The target is a phosphohistidine phosphatase from Actinophytocola. The site of interest runs from a helix through an alanine-rich loop into a β-strand, and the binder is a 126-residue nanobody.

Target sequence: MDRILVVVRHAKSDWQHDLVDEERPLAPRGRREAPLIGPWVAANVGDLDLVVCSTAVRTRETLALSGLAAATTRFDERVYAAAYQDLMSVLDEVPDDVARTAVIGHNPGLSDLVRVLTNEPVELKTAAVAVLTWRGGWPDVWSRRASLVSHATLRG

Starting nanobody: QVQLVESGGGLVQAGGSLRLSCAVSGRTFSINAIGWFRQAPGKEREFVATIIVKYDVALYADSVKGRFTISRDTAKNMVFLQMNSLKIEDTALYYCAVEERRSQEYSRRASGYDYWGQGTQVTVSS

The predicted pose of the binder on its target:
């Protein structure tokens, strides 16, 4: 069975607040661009089984605005400011019956994850989406043998 | 037990607005998500909107996005569905529903919801 991983970097966030990092919201541009994510994923991937979202405000707002459709949504604080190894551990735990998972998170961990899994020199900008695939189960993420199927940066 | 009572349904012309209310009572500390579903005659219940309580995140079905807004008043244990730009295809029996606490996962399926109200009818005319 092939697994599909959709890697989503949150939309542009606002740097002008006196808030702790976890609480920083999306900027107006990010709010305009986040809605582009769901339609792109639907057209290029189809329906998702699972969305795993960081607990930060900017990722939660990205999810809410994106229109991403999944049977199940999970919020996981290990995705917040994660290193790529933390992300691989989260993915390893995805149930075996899940074929298509999206992760909504942050750089540098998301860009590092794509590069490590696929050996492609991808840097994800805000509102970027990358689609990865491999044969096997979610624990096979540790084999670092995914293919990069497509990649886009969503701009209004 | 959690008990749910919907109100605010009625007859409205296409393009109009309605605000549905759901009074939530009972053992509310176990609530994971509170949502709205609807059922048109001859169809299965379909997801409309939900609020994920812990993160205060609202999720919407594609068919209602931009037109409907779900909100909470935690002090009054009330959940609302503001329905704008109503269409004839929005005609349905609208149910408030509660998903009991599950670790970190939130379903958009009716089968994921444990407690249901009796429903309030919304009828949109041309």
């Amino acid at each position: 069975m092939d697994r599909i991983l959709v890697v989503v970097r949150h939309a542009k966030s606002d740097w002008q607040h006196d808030l702790v990092d976890e609480e920083r919201p999306l900027a107006p541009r990010g709010r305009r661009e986040a809605p582009l994510i769901g339609p792109w994923v639907a057209a290029n991937v189809g329906d998702l089984d699972l969305v795993v979202c960081s607990t930060a405000v900017r990722t939660r707002e990205t999810l809410a605005l994106s229109g991403l459709a999944a049977a199940t949504t999970r919020f996981d604080e290990r995705v917040y400011a994660a290193a790529y190894q933390d992300l691989m551990s989260v993915l390893d735990e995805v149930p075996d019956d899940v074929a298509r998972t999206a992760v909504i998170g942050h750089n540098p961990g998301l860009s590092d994850l794509v590069r490590v899994l696929t050996n492609e020199p991808v840097e994800l900008k805000t509102a970027a989406v990358a689609v990865l695939t491999w044969r096997g189960g979610w624990p096979d993420v540790w084999s670092r043998r995914a293919s990069l199927v497509s990649h886009a940066t969503l701009r209004g | 037990q959690v008990q749910l009572v919907e109100s605010g349904g009625g007859l409205v012309q296409a393009g109009g607005s309605l605000r549905l209310s759901c009074a939530v009572s009972g053992r509310t500390f176990s609530i994971n998500a509170i949502g709205w579903f609807r059922q048109a005659p001859g169809k299965e219940r379909e997801f409309v909107a939900t609020i994920i309580v812990k993160y205060d995140v609202a999720l919407y079905a594609d068919s209602v996005k931009g037109r409907f807004t779900i909100s909470r008043d935690t002090a009054k244990n009330m959940v609302f569905l503001q329905m704008n730009s109503l269409k004839i295809e929005d005609t349905a029996l609208y149910y408030c529903a509660v998903e009991e606490r599950r670790s970190q996962e939130y379903s958009r399926r009716a089968s994921g919801y444990d407690y249901w109200g009796q429903g309030t009818q919304v009828t949109v005319s041309s």

Every structure and every effect on binding described here is a computational prediction, not a measurement. Residues are numbered sequentially along each chain, without an antibody numbering scheme.

At the start, the nanobody's CDR3 loop lies along the target strand, with Gln104, Tyr106 and Arg108 forming backbone hydrogen bonds to target Phe75, Thr73 and Ala71, respectively. In CDR2, Ile52, Tyr55 and Val57 gather around target Phe75. Each round edits the best design so far, called the baseline.

## Round 1: Positions 59, 104 and 106

The Leu59→Gly/Gln104→Gly/Tyr106→Glu variant is predicted to leave the nanobody less able to bind the target. In the baseline, Leu59 grazes target Leu63, Ala64 and Thr73, while Gln104 and Tyr106 pair with the strand and the tyrosine rests against target Phe75. The variant cannot be placed reliably. Glycines may loosen the backbone, and glutamate is a poor substitute for an aromatic ring, but these effects cannot be separated.

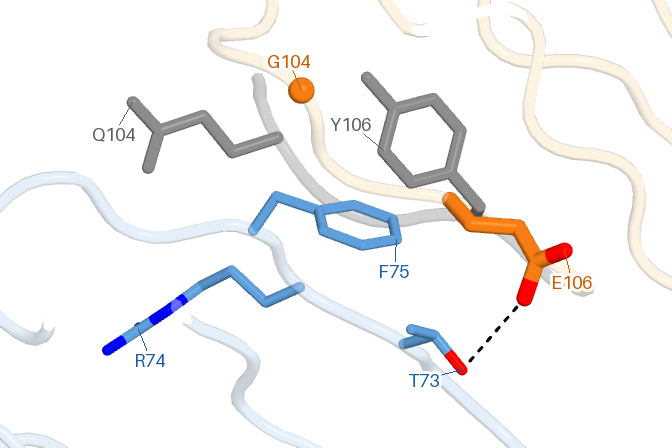
Tyr106→Glu and Gln104→Gly, with old side chains in gray, new ones in orange, and target Thr73, Arg74 and Phe75 in blue. In every panel, a dashed line is a polar contact in that particular model; the text follows the consensus of the predictions, so the two can differ.

## Round 2: Positions 55, 105 and 106

Put simply, Tyr55→Phe/Glu105→Ser/Tyr106→Arg is expected to make the nanobody stick less tightly. Before the edits, Tyr55 lies against target Thr55, Arg60 and Phe75, and Glu105 against target Thr72 and Arg74. The new contacts are uncertain. Removing an acid and adding a positive charge near Arg74 could be unfavorable, as could losing the ring at 106.

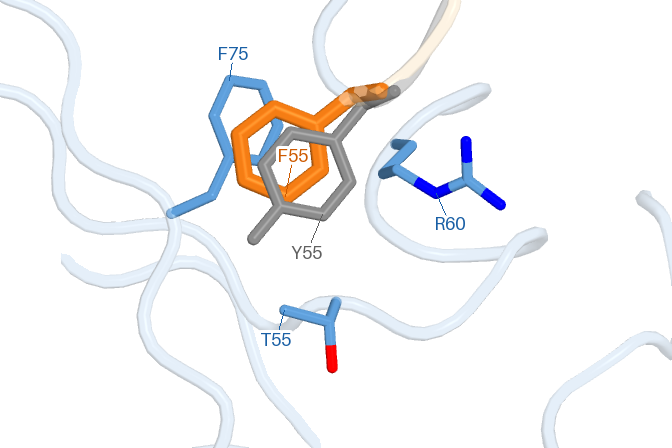
Tyr55→Phe near target Thr55, Arg60 and Phe75, with the variant superimposed on the baseline pose.

## Round 3: Position 99

With Glu99→Gln, the modelled complex seems more tightly bound, and this design becomes the baseline. The edit removes a negative charge in CDR3 while keeping roughly the same shape. Neither residue touches the target consistently, so the contacts do not explain the gain.

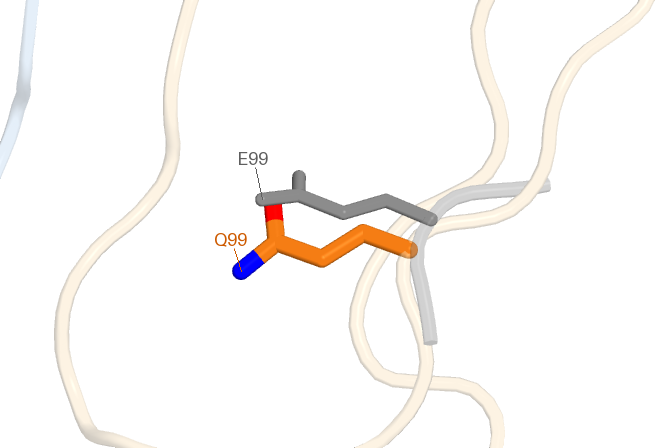
Glu99→Gln, with no target residue near enough to draw.

## Round 4: Positions 58, 59 and 106

Ala58→Val/Leu59→Met/Tyr106→Trp is predicted, relative to the baseline, to be detrimental to binding. Ala58 and Leu59 of CDR2 only brush the target, at Ala64 and at Leu63 and Thr73, respectively. No dependable arrangement emerges for the variant. Tryptophan may be too bulky for the tyrosine's place beside target Phe75, although either CDR2 edit could also be responsible.

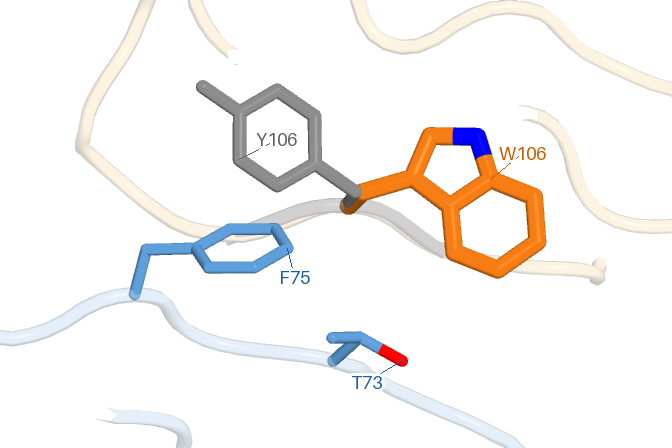
Tyr106→Trp beside target Thr73 and Phe75.

## Round 5: Positions 55, 104 and 107

The computed binding verdict for Tyr55→Phe/Gln104→Asn/Ser107→Thr is about steady, and the baseline stays. Phe55 keeps the tyrosine's packing and its backbone hydrogen bond to target Arg60, suggesting that the hydroxyl is dispensable. Asn104 preserves the backbone pairing with target Phe75. Where Ser107 skims target Ala71 and Thr72, Thr107 hydrogen-bonds to the Ala71 backbone, yet the combination brings no net gain.

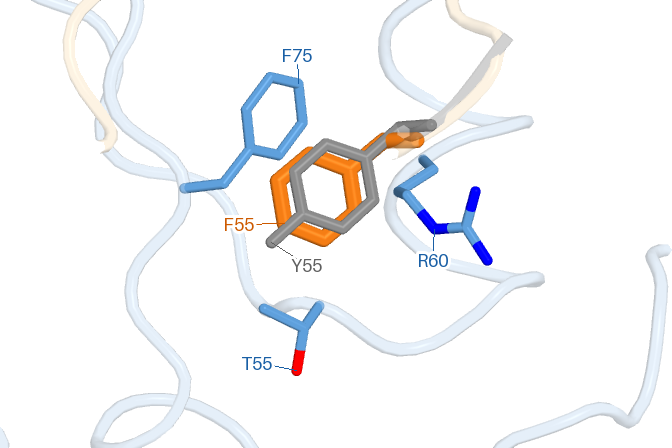
Tyr55→Phe among target Thr55, Arg60 and Phe75.

## Round 6: Positions 105, 107 and 109

The Glu105→Ile/Ser107→Asn/Arg109→Lys variant is predicted to bind far less tightly than the baseline. The original CDR3 residues line target Ala71, Thr72 and Arg74, whereas the variant has no well-defined position. Replacing an acid next to Arg74 with a branched hydrocarbon is a plausible cause, but that edit is not tested alone.

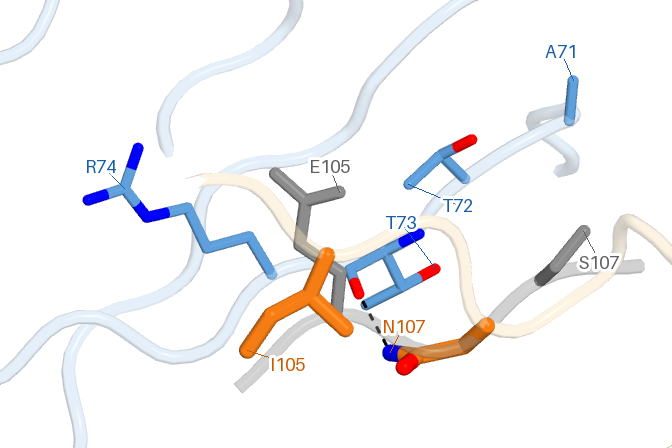
Glu105→Ile and Ser107→Asn along target Ala71 to Arg74.

## Round 7: Positions 101, 104 and 105

The Arg101→Ala/Gln104→Glu/Glu105→Asp variant is expected to leave the nanobody better able to bind, and all three edits are carried forward. The shorter Asp105 still touches target Thr72 and now forms a salt bridge with target Arg74. Glu104 retains the backbone bond to target Phe75, and position 101 has no stable contact before or after. Elsewhere, Tyr55 loses its backbone bond to target Arg60.

The salt bridge is an appealing explanation, and a more negative CDR3 may also suit a site bearing arginines. No single edit can take the credit, however.

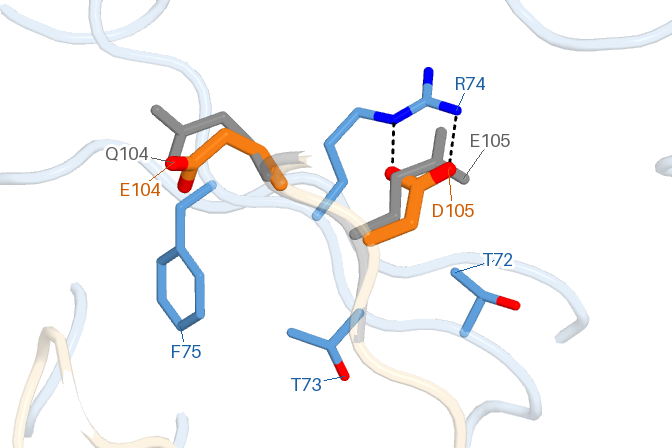
Glu105→Asp and Gln104→Glu along target Thr72 to Phe75.

## Round 8: Position 109

Put simply, Arg109→Leu is predicted to make the nanobody stick much as before, and it is not kept. Leucine settles against target Ala71, which the arginine hardly reaches, and Asp105 gains packing with target Arg74. Meanwhile, Arg108 loses a hydrogen bond to the backbone of target Ala70. These changes may offset one another.

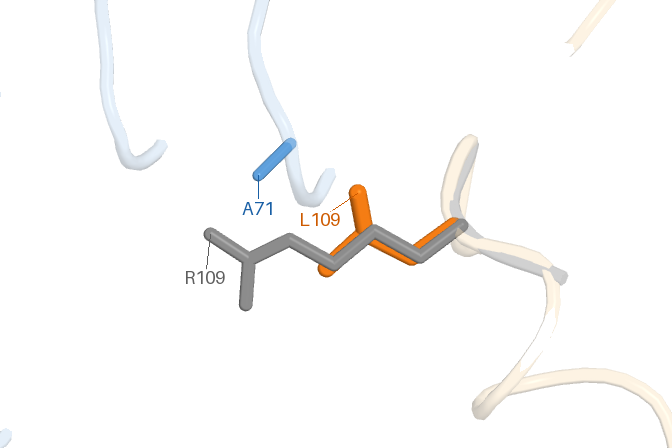
Arg109→Leu next to target Ala71.

## Round 9: Serine at 106

With Tyr106→Ser, the modelled complex seems far more loosely bound. Tyrosine supplies both a backbone bond to target Thr73 and packing against target Phe75. Serine could in principle make the same backbone bond, yet the nanobody no longer docks convincingly. This single edit therefore points to the importance of the large side chain.

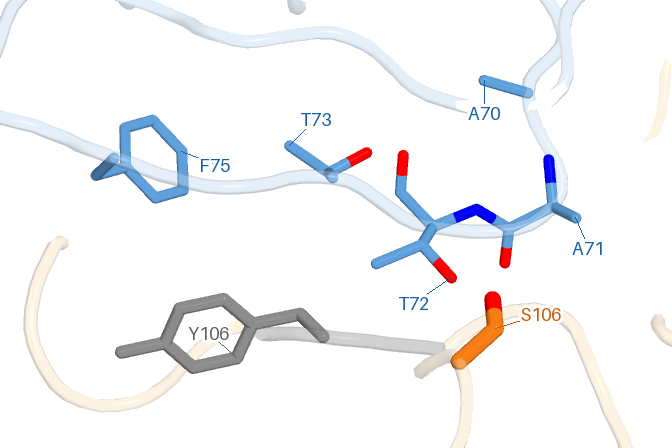
Tyr106→Ser, overlaid on the baseline pose, near target Ala70 to Thr73 and Phe75.

## Round 10: Methionine at 106

Tyr106→Met is expected to be strongly detrimental to binding relative to the baseline. Methionine is sizeable and hydrophobic, but the variant's contacts cannot be assigned with confidence. Hydrophobicity alone seems insufficient: a flat, rigid ring may fit against target Phe75 in a way that a flexible chain does not.

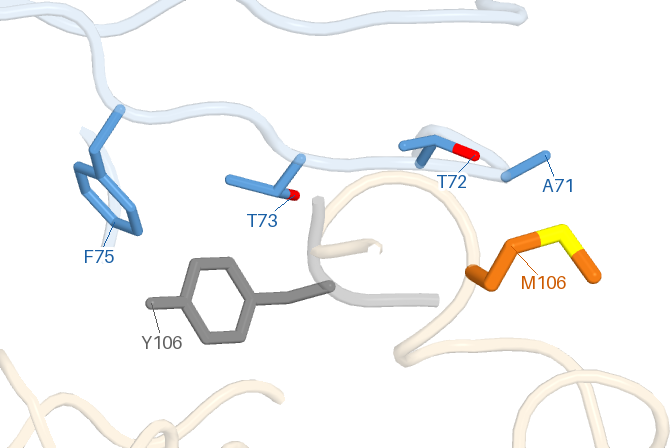
Tyr106→Met, overlaid on the baseline pose, near target Ala71 to Thr73 and Phe75.

## Round 11: Positions 55, 105 and 108

The computed binding verdict for Tyr55→Arg/Asp105→Ile/Arg108→Gln is much worse. The edits put a positive charge near target Arg60, remove the acid paired with target Arg74, and replace the arginine that hydrogen-bonds to the backbone of target Leu68 and Ala70. Any of these could contribute, and the variant's placement is too uncertain to tell them apart.

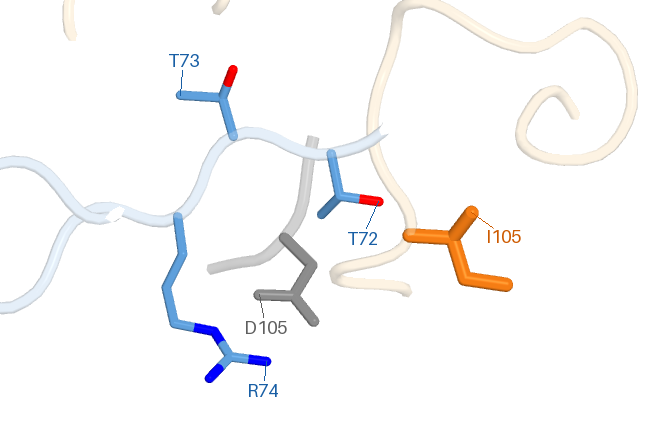
Asp105→Ile, overlaid on the baseline pose, beside target Thr72, Thr73 and Arg74.

## Round 12: Position 104

The Glu104→Ile variant is predicted to bind less tightly than the baseline. Isoleucine leans on target Arg74, but the backbone bond to target Phe75 disappears. Glutamine, asparagine and glutamate all support that bond, so the branched, nonpolar side chain may shift the loop out of alignment. Losing a negative charge near Arg74 may add to the cost.

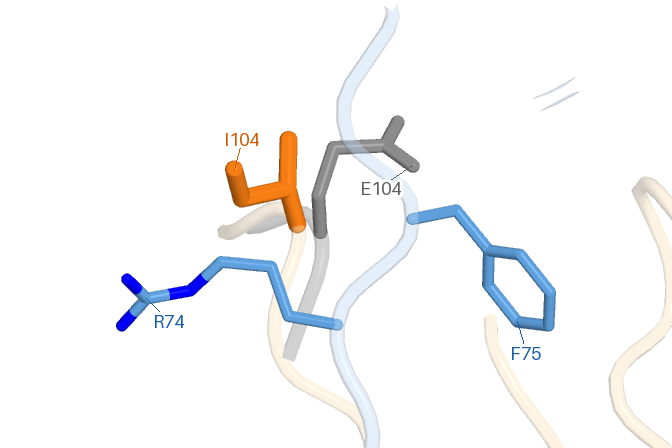
Glu104→Ile beside target Arg74 and Phe75.

## Round 13: Position 32

The Asn32→Gly variant is predicted to leave the nanobody far better able to bind, and it becomes the baseline. This CDR1 position makes no lasting target contact with either residue. The changes appear in CDR2: Ile52 gains packing against target Thr73, Val57 against target Phe75, and Tyr55 recovers its backbone bond to target Arg60. Glycine's small size or backbone freedom may let the neighboring loop settle more closely.

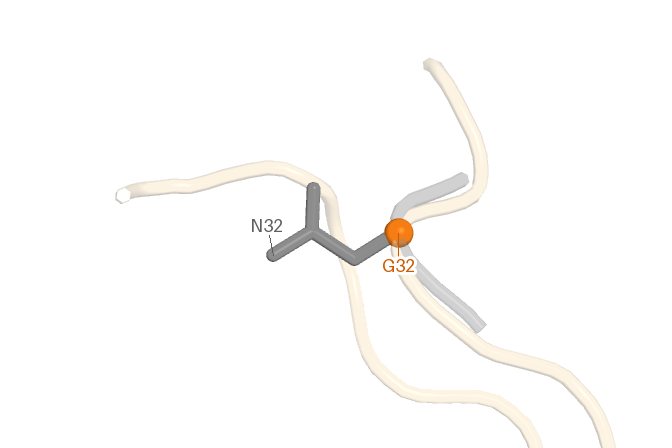
Asn32→Gly, with no target residue close enough to show.

## Round 14: Position 57

Put simply, Val57→Pro is expected to make the nanobody stick far less tightly. Valine nestles against target Arg60 and Phe75, linking the helix and strand sides of the site. With proline, no reliable binding mode is found. Proline restricts the backbone and lacks an amide hydrogen, so it may distort CDR2 as well as disturb that packing.

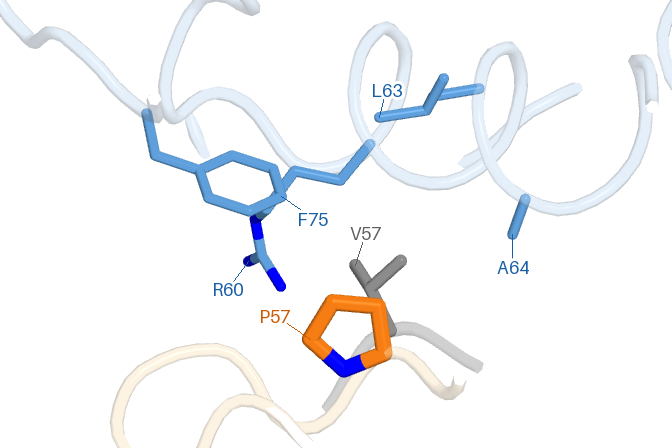
Val57→Pro near target Arg60, Leu63, Ala64 and Phe75.

## Round 15: Threonine at 106

With Tyr106→Thr, the modelled complex seems more loosely bound. Threonine keeps the backbone bond to target Thr73 but loses the contact with target Phe75, which suggests that the ring contributes beyond strand pairing. Threonine's preference for β-strands may explain why the loss is smaller than those seen with serine and methionine, though this baseline also differs by carrying Gly32.

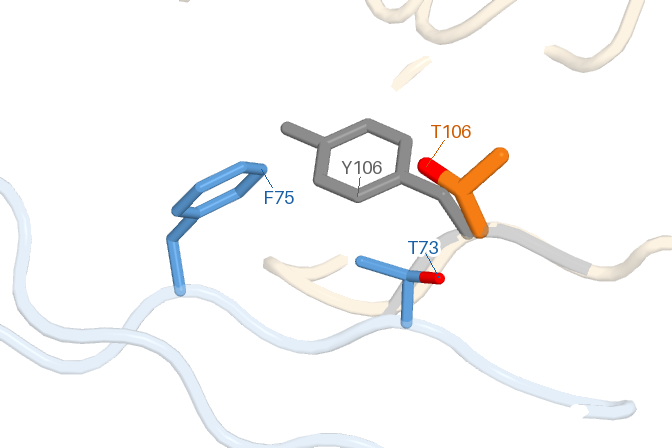
Tyr106→Thr beside target Thr73 and Phe75.

## The resulting design

The best design is that of round 13, which carries Asn32→Gly/Glu99→Gln/Arg101→Ala/Gln104→Glu/Glu105→Asp. It is predicted to bind far better than the starting nanobody, and its interface is modelled with confidence.

Final nanobody: QVQLVESGGGLVQAGGSLRLSCAVSGRTFSIGAIGWFRQAPGKEREFVATIIVKYDVALYADSVKGRFTISRDTAKNMVFLQMNSLKIEDTALYYCAVQEARSEDYSRRASGYDYWGQGTQVTVSS

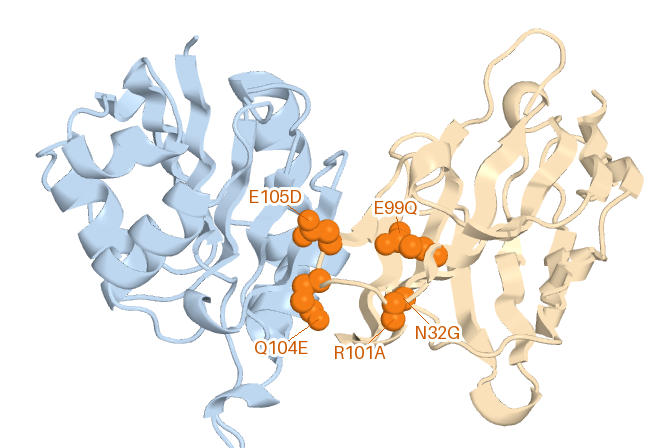
The whole final complex, with the target in pale blue, the nanobody in pale orange, and side chains that differ from the start as orange spheres.

## What this target wants from a binder

The predictions favor a CDR3 whose backbone at 104, 106 and 108 pairs with target Phe75, Thr73 and Ala71. Along it, they prefer a polar residue at 104, tyrosine at 106 to meet Phe75, and an acid at 105, where aspartate forms a salt bridge with target Arg74. The nanobody's Arg108 and framework Lys65 hydrogen-bond to the target backbone at Leu68 and Leu65, though neither is tested alone.

In CDR2, the favored designs surround target Phe75 with Ile52, Val57 and an aromatic ring at 55, the latter two also touching target Arg60. Positions without direct contact matter too, as glycine at 32 and glutamine at 99 each improve predicted binding.

The predictions argue against replacing Tyr106, placing proline at 57 or placing isoleucine at 104. Removing the acid at 105 also looks unfavorable, although that evidence comes only from combined edits. Extra contacts with target Ala71 from 107 or 109 bring no clear predicted benefit.